Designing a minibinder against glycine cleavage system protein H

The target was bacterial glycine cleavage system protein H.

Target sequence: MKERKCPFLETKTVTFCKAFPVKMIPVDSMSSSKSLCNSTNFQECSLYNEVSHVDKGLETVRGFHLKADYYYHPKHLWVAPSREDENEARVGIDDLAGRLIGKVDRASVPGENLPVKENSICFLLHSGQRTVRLVAPANGVIDAVNPKVAADPSIINEDPYSEGWIFSMRLKGNALTGLYHKNVARKWLESEVERLQRAFASDLGMTATDGGEAITDISGRLTEAQWEKIISQFLG

Starting binder: MSADDYVAFVAVDDDDKIHVQVFDAETQEQVINIVPDDASLDENGDADVYLEGGLVAHYRNDGDQWLTDDVR

Predicted complex (target, then binder):
Amino acid sequence: MKERKCPFLETKTVTFCKAFPVKMIPVDSMSSSKSLCNSTNFQECSLYNEVSHVDKGLETVRGFHLKADYYYHPKHLWVAPSREDENEARVGIDDLAGRLIGKVDRASVPGENLPVKENSICFLLHSGQRTVRLVAPANGVIDAVNPKVAADPSIINEDPYSEGWIFSMRLKGNALTGLYHKNVARKWLESEVERLQRAFASDLGMTATDGGEAITDISGRLTEAQWEKIISQFLG
Amino acid sequence: MSADDYVAFVAVDDDDKIHVQVFDAETQEQVINIVPDDASLDENGDADVYLEGGLVAHYRNDGDQWLTDDVR
Repeated sequence: MKERKCPFLETKTVTFCKAFPVKMIPVDSMSSSKSLCNSTNFQECSLYNEVSHVDKGLETVRGFHLKADYYYHPKHLWVAPSREDENEARVGIDDLAGRLIGKVDRASVPGENLPVKENSICFLLHSGQRTVRLVAPANGVIDAVNPKVAADPSIINEDPYSEGWIFSMRLKGNALTGLYHKNVARKWLESEVERLQRAFASDLGMTATDGGEAITDISGRLTEAQWEKIISQFLG
Repeated sequence: MSADDYVAFVAVDDDDKIHVQVFDAETQEQVINIVPDDASLDENGDADVYLEGGLVAHYRNDGDQWLTDDVR
């Protein structure tokens, strides 16, 4: 009649998400994620997207992305030295800057051999009739301009830390001195998002983030005068 | 022709030589690339650009910035 095994023995097949930190989550407890995990739409899973950004060295700070090892100028430009030659670096704008500017449809970038000085106007980005003048984040000389930006400037918004680099430069002297890095950059961006939220609350009664993600159309919610004020406060 | 048709980048190198690069504002095609010696500072410290020995452009210097003032 009875079992040849202990009555407390139970055998279960367990399936778990490798990106999820807990190994013992049963499949039935993974409701909507279970549906996505077994489909071609798995890229829509928020956990997959979060882990993928960590694998690429991206972090999320108050709804804005930050590349972990990049160096940040206070006006939201980043500098990424080459692994092979630390005196060569790529330059771009950070995620916050791209969202404030709006969809970039034209970029005016100087060519190779132009000397640049930190904090002097270096290049222009355009979004419709809106123009932003951006400074050089470091002293040096322009080495190359990203041809993908020339072909499709909106890549600056879509992939600001990888394909959306704007130009490369040969760094001069102690060019990285004073730029924010790692934990300092994270705390700086936290304070910048707080500053942005205060500016929006005073002018619009709204936030720059929604549910832990940056709002995708920040610039579209602003009048031209409000936009110019915000751009001047953060990028100018 | 107006300044809105072009974007100019003006810079001074460590040898006090002036570099000027001018681009079509719409196409981003480089239309001028003046090497050192084809530009000079005027009496106000603004950049004068020469082409074929004649003055063709003037860029206003307002301190740490060079702004497109006039492109001829």

All structures and binding outcomes here are computed predictions, not measurements.

Round 1 paired Q28M with D64W, and the variant came out far behind the starting design in the prediction. The binder's loop residue Gln28 had rested against target Arg106, Ala107 and Ser108, with a hydrogen bond to the serine, while Asp64 in strand 6 had bonded through its backbone to target Ser120. The variant could not be placed reliably on the target. Both swaps traded polar groups for hydrophobic ones, but their effects could not be separated.

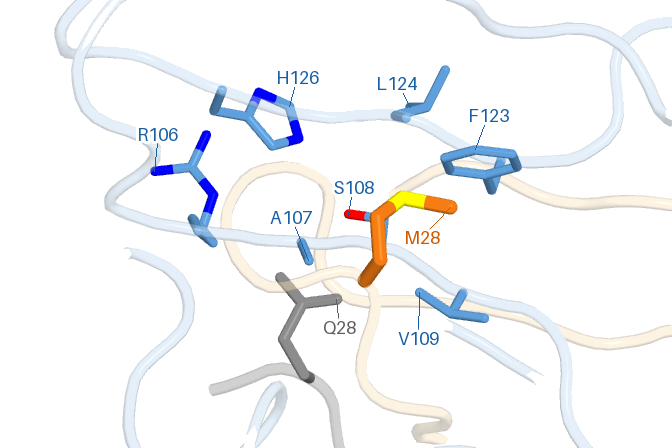
Q28M overlaid on the earlier pose near target Arg106, Ala107 and Ser108, with the old side chain gray, the new one orange and target residues blue. Dashes in these pictures mark polar contacts in a single prediction; the discussion ignores those that don't recur across predictions.

Round 2 tried F9M in strand 1 and gave a much poorer predicted binder. The binder's Phe9 had lain against target Ser108, Val109, Pro110 and Cys122, and with methionine no dependable binding mode emerged. A flexible chain was probably a poor substitute for a broad, rigid ring on this patch.

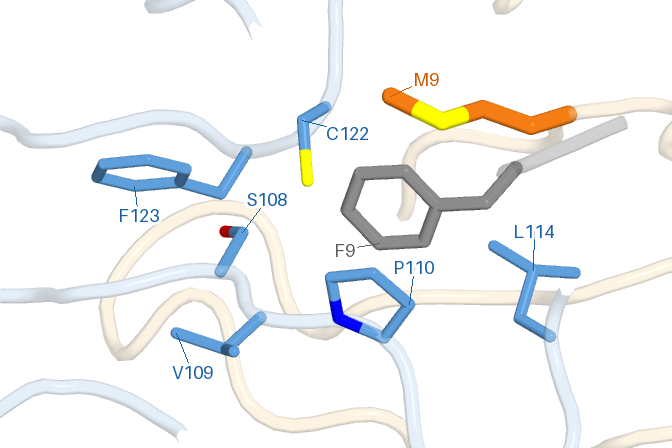
F9M overlaid on the earlier pose, beside target Ser108, Val109, Pro110 and Cys122.

With Q28E in round 3, the prediction fell far behind the baseline, which was still the starting design. The modeled docking became uncertain. Glutamate has nearly the shape of glutamine but adds a charge and cannot donate hydrogen bonds from its side chain, which may have mattered beside target Ala107 and Ser108. The nearby positive charge of target Arg106 was evidently no rescue.

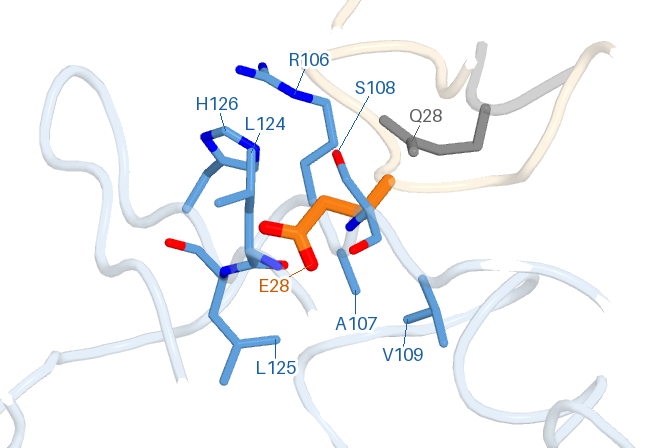
Q28E overlaid on the earlier pose, near target Arg106, Ala107 and Ser108.

Round 4 put E52P into a binder loop, and it came out far ahead in the prediction, becoming the baseline. Neither glutamate nor proline kept steady contact with the target, and binder Asp64 lost its backbone hydrogen bond to target Ser120, so the contacts did not explain the gain. Proline restricts backbone motion and may have steadied the binder's fold.

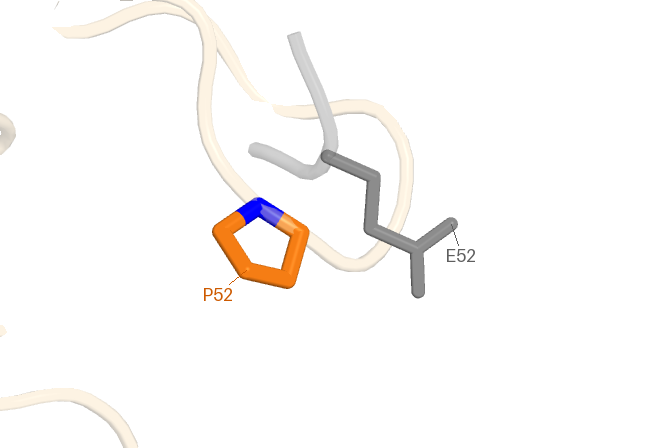
E52P with the old binder overlaid on the new pose and no target residue near enough to draw.

Round 5 combined A11L and Q21L, making a much poorer predicted binder. Ala11 in binder strand 1 had touched target Leu114 and Pro115. Gln21 in binder strand 2 had hydrogen-bonded to the backbone of target Gly111 and Glu112 while leaning on Gly111 and Leu114. The variant had no trustworthy placement. Crowding at position 11, loss of the amide at 21, or both could have been responsible.

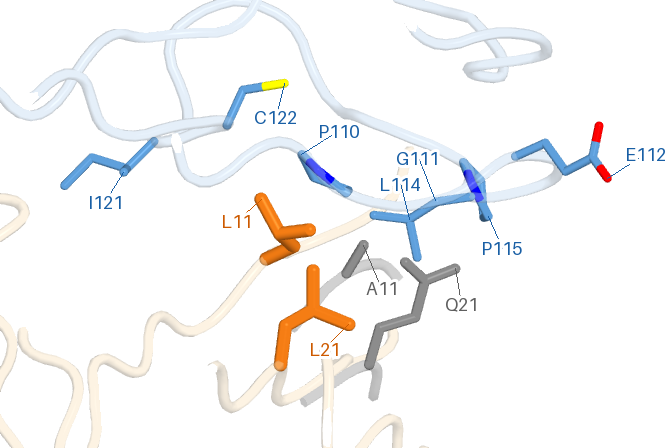
Q21L and A11L with target Gly111, Glu112, Leu114 and Pro115.

In round 6, Y59H in strand 5 landed far behind the baseline in the prediction. The binder's Tyr59 had made no lasting target contact, yet the histidine variant could not be docked with confidence. Contacts offered no explanation, although the tyrosine may have supported the binder's own structure.

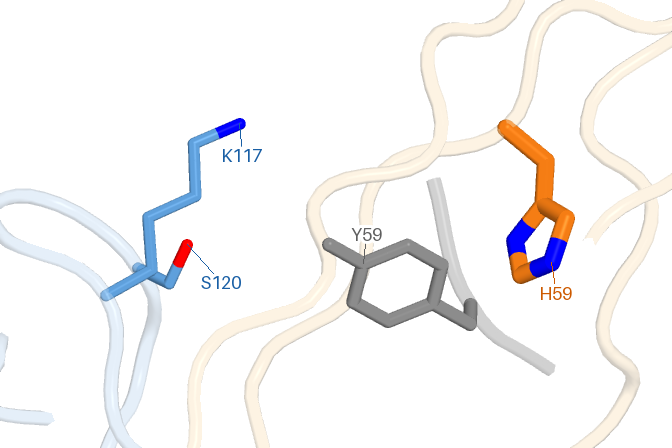
Y59H overlaid on the earlier pose, with target Lys117 and Ser120.

The swap in round 7 was H19L in strand 2, and predicted binding was much poorer. The binder's His19 had sat against target Pro115, whereas leucine left the complex ill-defined. Flat rings often stack well on proline, and a branched side chain may not have reproduced that fit, despite being more hydrophobic.

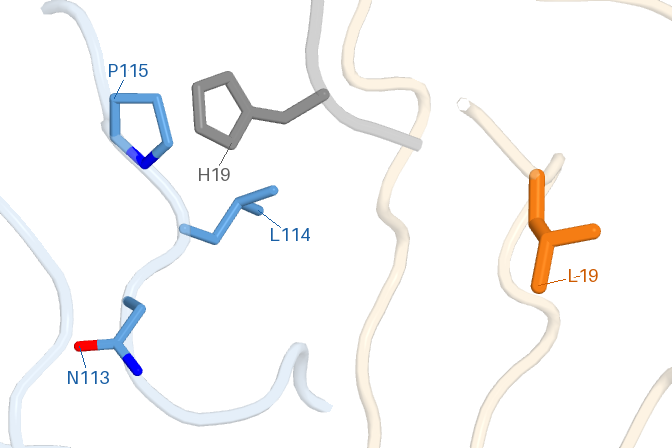
H19L overlaid on the earlier pose, next to target Asn113, Leu114 and Pro115.

Round 8 tested F23Y, also in strand 2, which came out far behind in the prediction. Binder Phe23 had rested on target Pro110, and one added hydroxyl was enough to lose a reliable pose. That group may have lacked room, or been shielded from water without a hydrogen-bond partner.

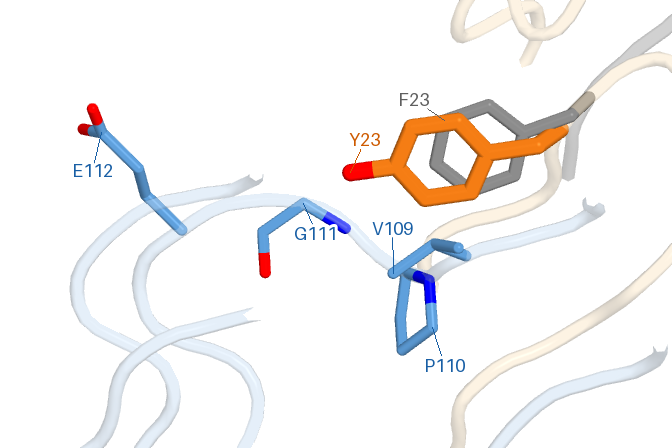
F23Y overlaid on the earlier pose, near target Pro110 and Gly111.

Round 9 brought V7Y in strand 1 together with Q65N in strand 6, yielding a better predicted binder, and both joined E52P in the baseline. Binder Val7 had touched target Ser108 and Leu124, while Tyr7 touched only Ser108. Binder Asn65 did what Gln65 had been doing in the baseline, hydrogen-bonding to the backbone of target Ile121 and using its own backbone to bond to target Arg133. The shorter amide may have held its bond with less flexibility, or the ring may have covered Ser108 better. Neither swap could be credited alone.

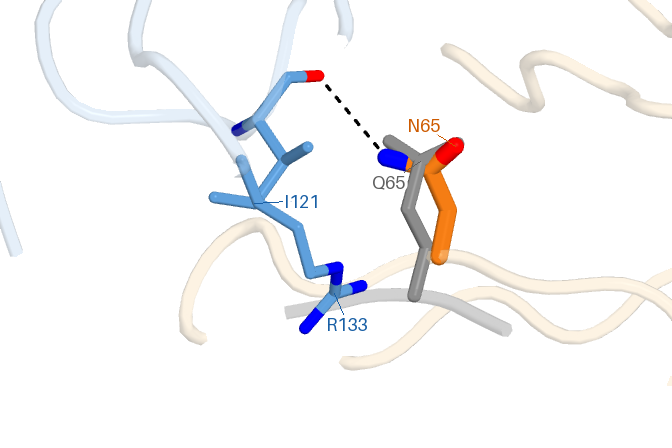
Q65N with target Ile121 and Arg133.

D13I, in strand 1, put the round 10 variant far behind in the prediction. Binder Asp13 had contacted target Pro115, and the isoleucine version found no convincing placement. As with H19L, a greasier side chain beside this proline did not help, perhaps because the spot was partly exposed to water.

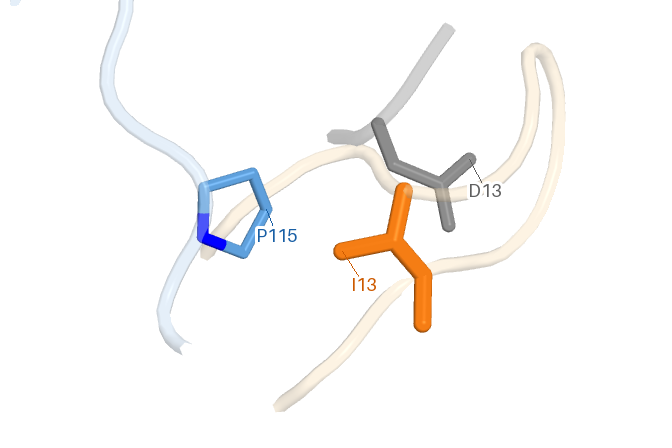
D13I overlaid on the earlier pose, beside target Pro115.

Round 11 made the strand 1 swap A11G, which came out ahead in the prediction and was carried forward. Glycine only grazed target Leu114 and Pro115, where alanine had sat against them. Elsewhere, though, binder Phe9 gained contact with target Leu124, and binder Gln28 picked up contact with target Arg106 and a hydrogen bond to the Ala107 backbone. Removing the methyl group may have let the sheet settle more favorably against the target.

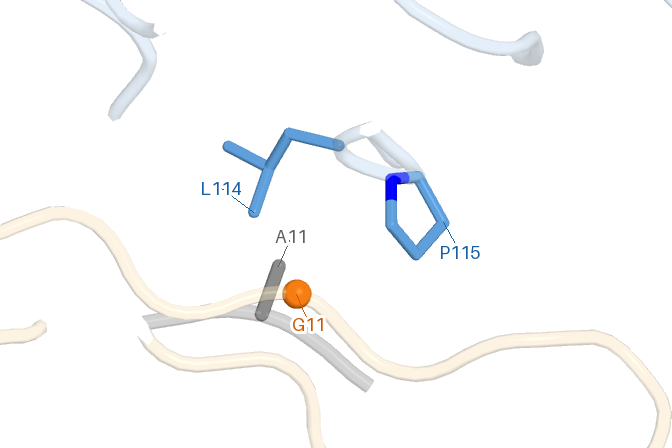
A11G with target Leu114 and Pro115.

Round 12 repeated F9M on the updated baseline and produced a much poorer predicted binder. The binder's Phe9 had by now spanned target Ser108, Val109, Pro110, Cys122, Phe123 and Leu124, but methionine reached only Pro110 and Cys122. Hydrogen bonds also vanished between the binder's Glu26 backbone and target Arg106, and from binder Gly63 and Asn65 to the backbone of target Ile121. Such scattered losses suggested that the ring helped seat the whole interface.

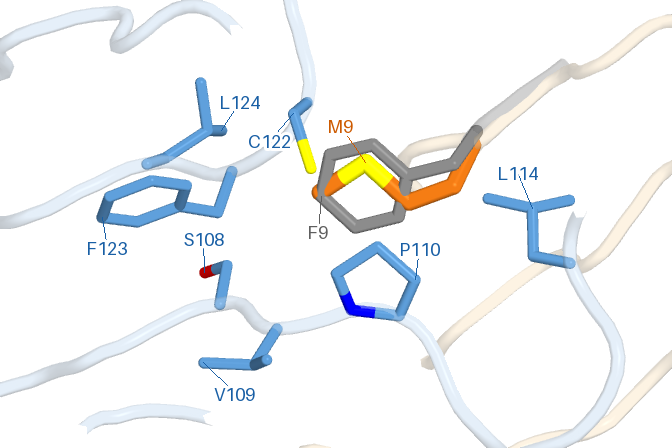
F9M among target Ser108, Val109, Pro110, Cys122, Phe123 and Leu124.

In round 13, Q21N finished far behind the baseline in the prediction. The binder's Asn21 still bonded to the backbone of target Gly111, but lost the bond to Glu112 and the packing against Gly111 and Leu114. Binder Glu26 also lost its backbone bond to target Arg106. The same amide on a shorter stalk apparently could not reach far enough.

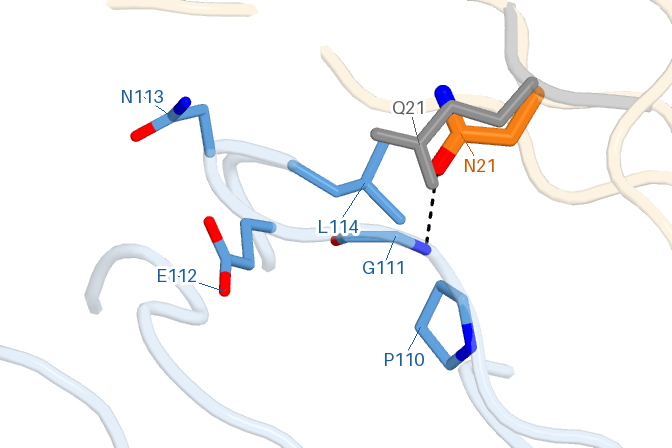
Q21N near target Gly111, Glu112 and Leu114.

Round 14 tried Q28S, which came out about level in the prediction and was not kept. Serine made no steady target contact, giving up binder Gln28's packing against target Arg106 and its bond to the Ala107 backbone. The backbone bond from binder Glu26 to target Arg106 went too. These contacts seemed dispensable here, so the earlier Q28E result may have reflected the added charge more than a lost bond, though the baseline had since changed.

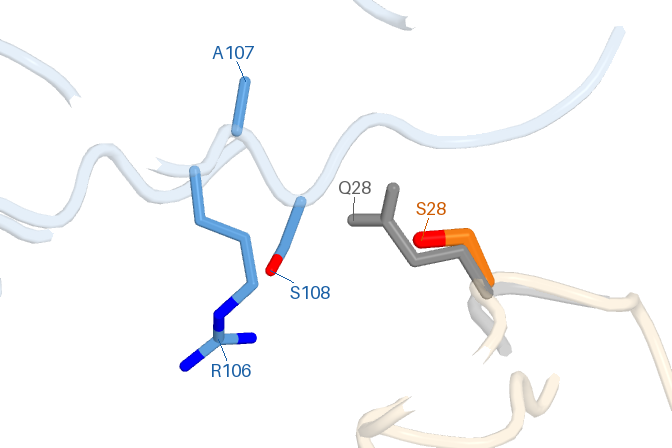
Q28S with target Arg106, Ala107 and Ser108.

Y7W and Q21M went in together in round 15, and the result was a much poorer predicted binder. Binder Trp7 lay against target Leu124 instead of Ser108, and Met21 kept the packing on target Gly111 and Leu114 without glutamine's hydrogen bonds. Binder Phe9 lost target Val109, binder Glu26 lost its bond to target Arg106, and binder Gln28 switched its hydrogen bond from target Ala107 to Ser108. This round alone could not apportion the damage.

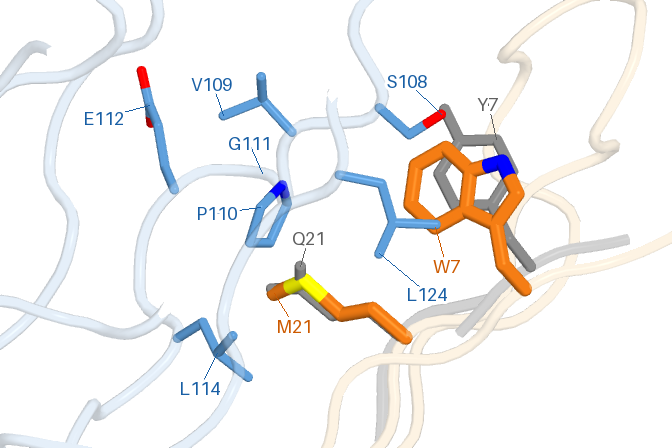
Q21M and Y7W with target Ser108, Gly111, Glu112, Leu114 and Leu124.

Round 16 took Y7W by itself, and it came out behind in the prediction. The binder's tryptophan left target Ser108 for Leu124 and His126. Again binder Gln28 traded the target's Ala107 backbone for Ser108, and binder Glu26 lost target Arg106. The larger ring found new partners but probably nudged the neighboring binder loop out of place.

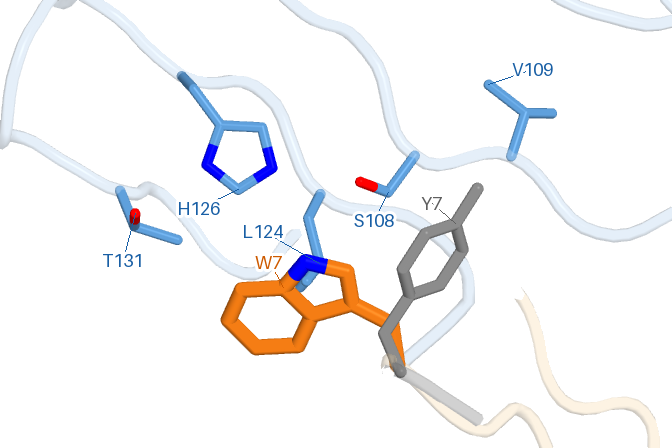
Y7W near target Ser108, Leu124 and His126.

Round 17 took Q21M by itself and gave a poorer predicted binder. Methionine preserved the packing against target Gly111 and Leu114 but could not replace the hydrogen bonds to the Gly111 and Glu112 backbone. With no other contacts changed, those bonds were the likely difference. Each swap from round 15 was therefore unfavorable alone, and the pair more so.

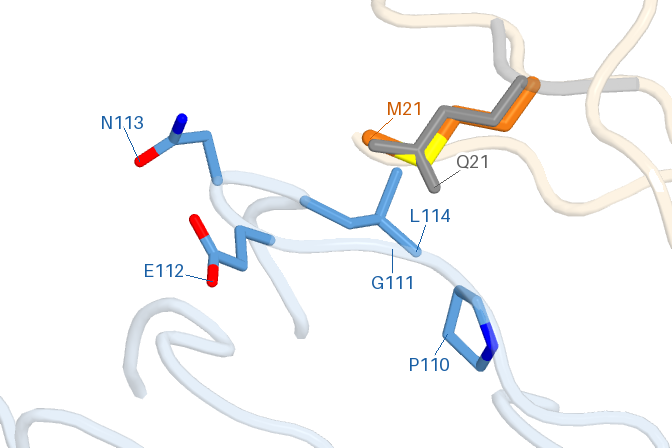
Q21M beside target Gly111, Glu112 and Leu114.

In round 18, the loop swap E26P left the prediction essentially unchanged, and the baseline stayed. The binder's Pro26 kept the backbone hydrogen bond that Glu26 had made to target Arg106, consistent with a contact that did not need the glutamate side chain.

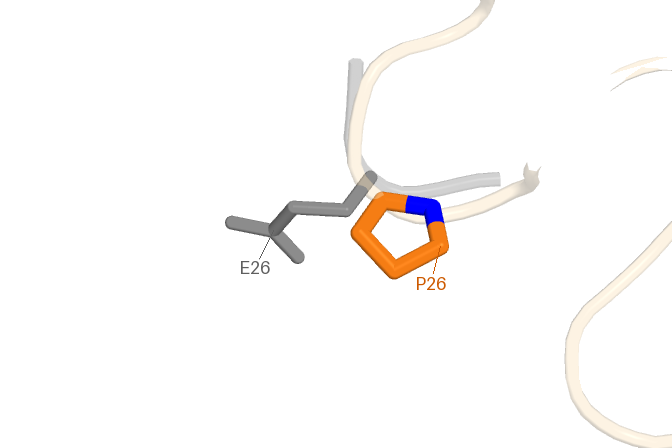
E26P, with no target residue close enough to be drawn.

The best design was the one from round 11, carrying V7Y, A11G, E52P and Q65N. It came out far ahead of the start in the prediction, with a confidently modeled interface.

Final binder: MSADDYYAFVGVDDDDKIHVQVFDAETQEQVINIVPDDASLDENGDADVYLPGGLVAHYRNDGDNWLTDDVR

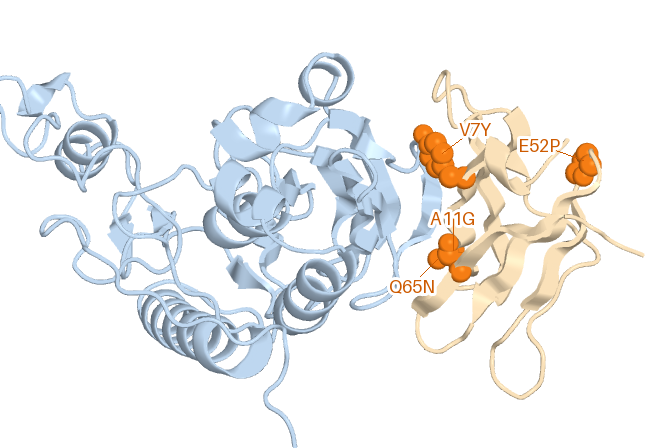
The final complex, with the target pale blue, the binder pale orange and side chains that differ from the start as orange spheres.

For this target, the predictions favored a binder sheet with phenylalanine at position 9, covering target Ser108 to Pro110 and Cys122 to Leu124, and another phenylalanine at 23 against target Pro110. They favored glutamine at 21, with both the reach and the amide to bond to the backbone of target Gly111 and Glu112. Beside target Pro115, the binder's polar His19 and Asp13 beat the aliphatic replacements tried, and position 11 did best as glycine.

Around that core, the predictions favored binder Tyr7 on target Ser108 together with Asn65 at target Ile121 and Arg133, plus Pro52 and Tyr59, which had no steady target contact. The final model also held salt bridges from binder Asp14 to target Lys172 and from binder Asp64 to target Arg133, and hydrogen bonds from binder Ala25, Asn61 and Gly63 to target Arg106, Lys117 and Ile121, respectively, though none was tested alone. The binder's loop tolerated proline at 26 or serine at 28. The predictions argued against methionine at 9, a shorter or nonpolar side chain at 21, tyrosine at 23, tryptophan at 7, glutamate at 28, histidine at 59, and branched hydrophobic residues at 13 or 19.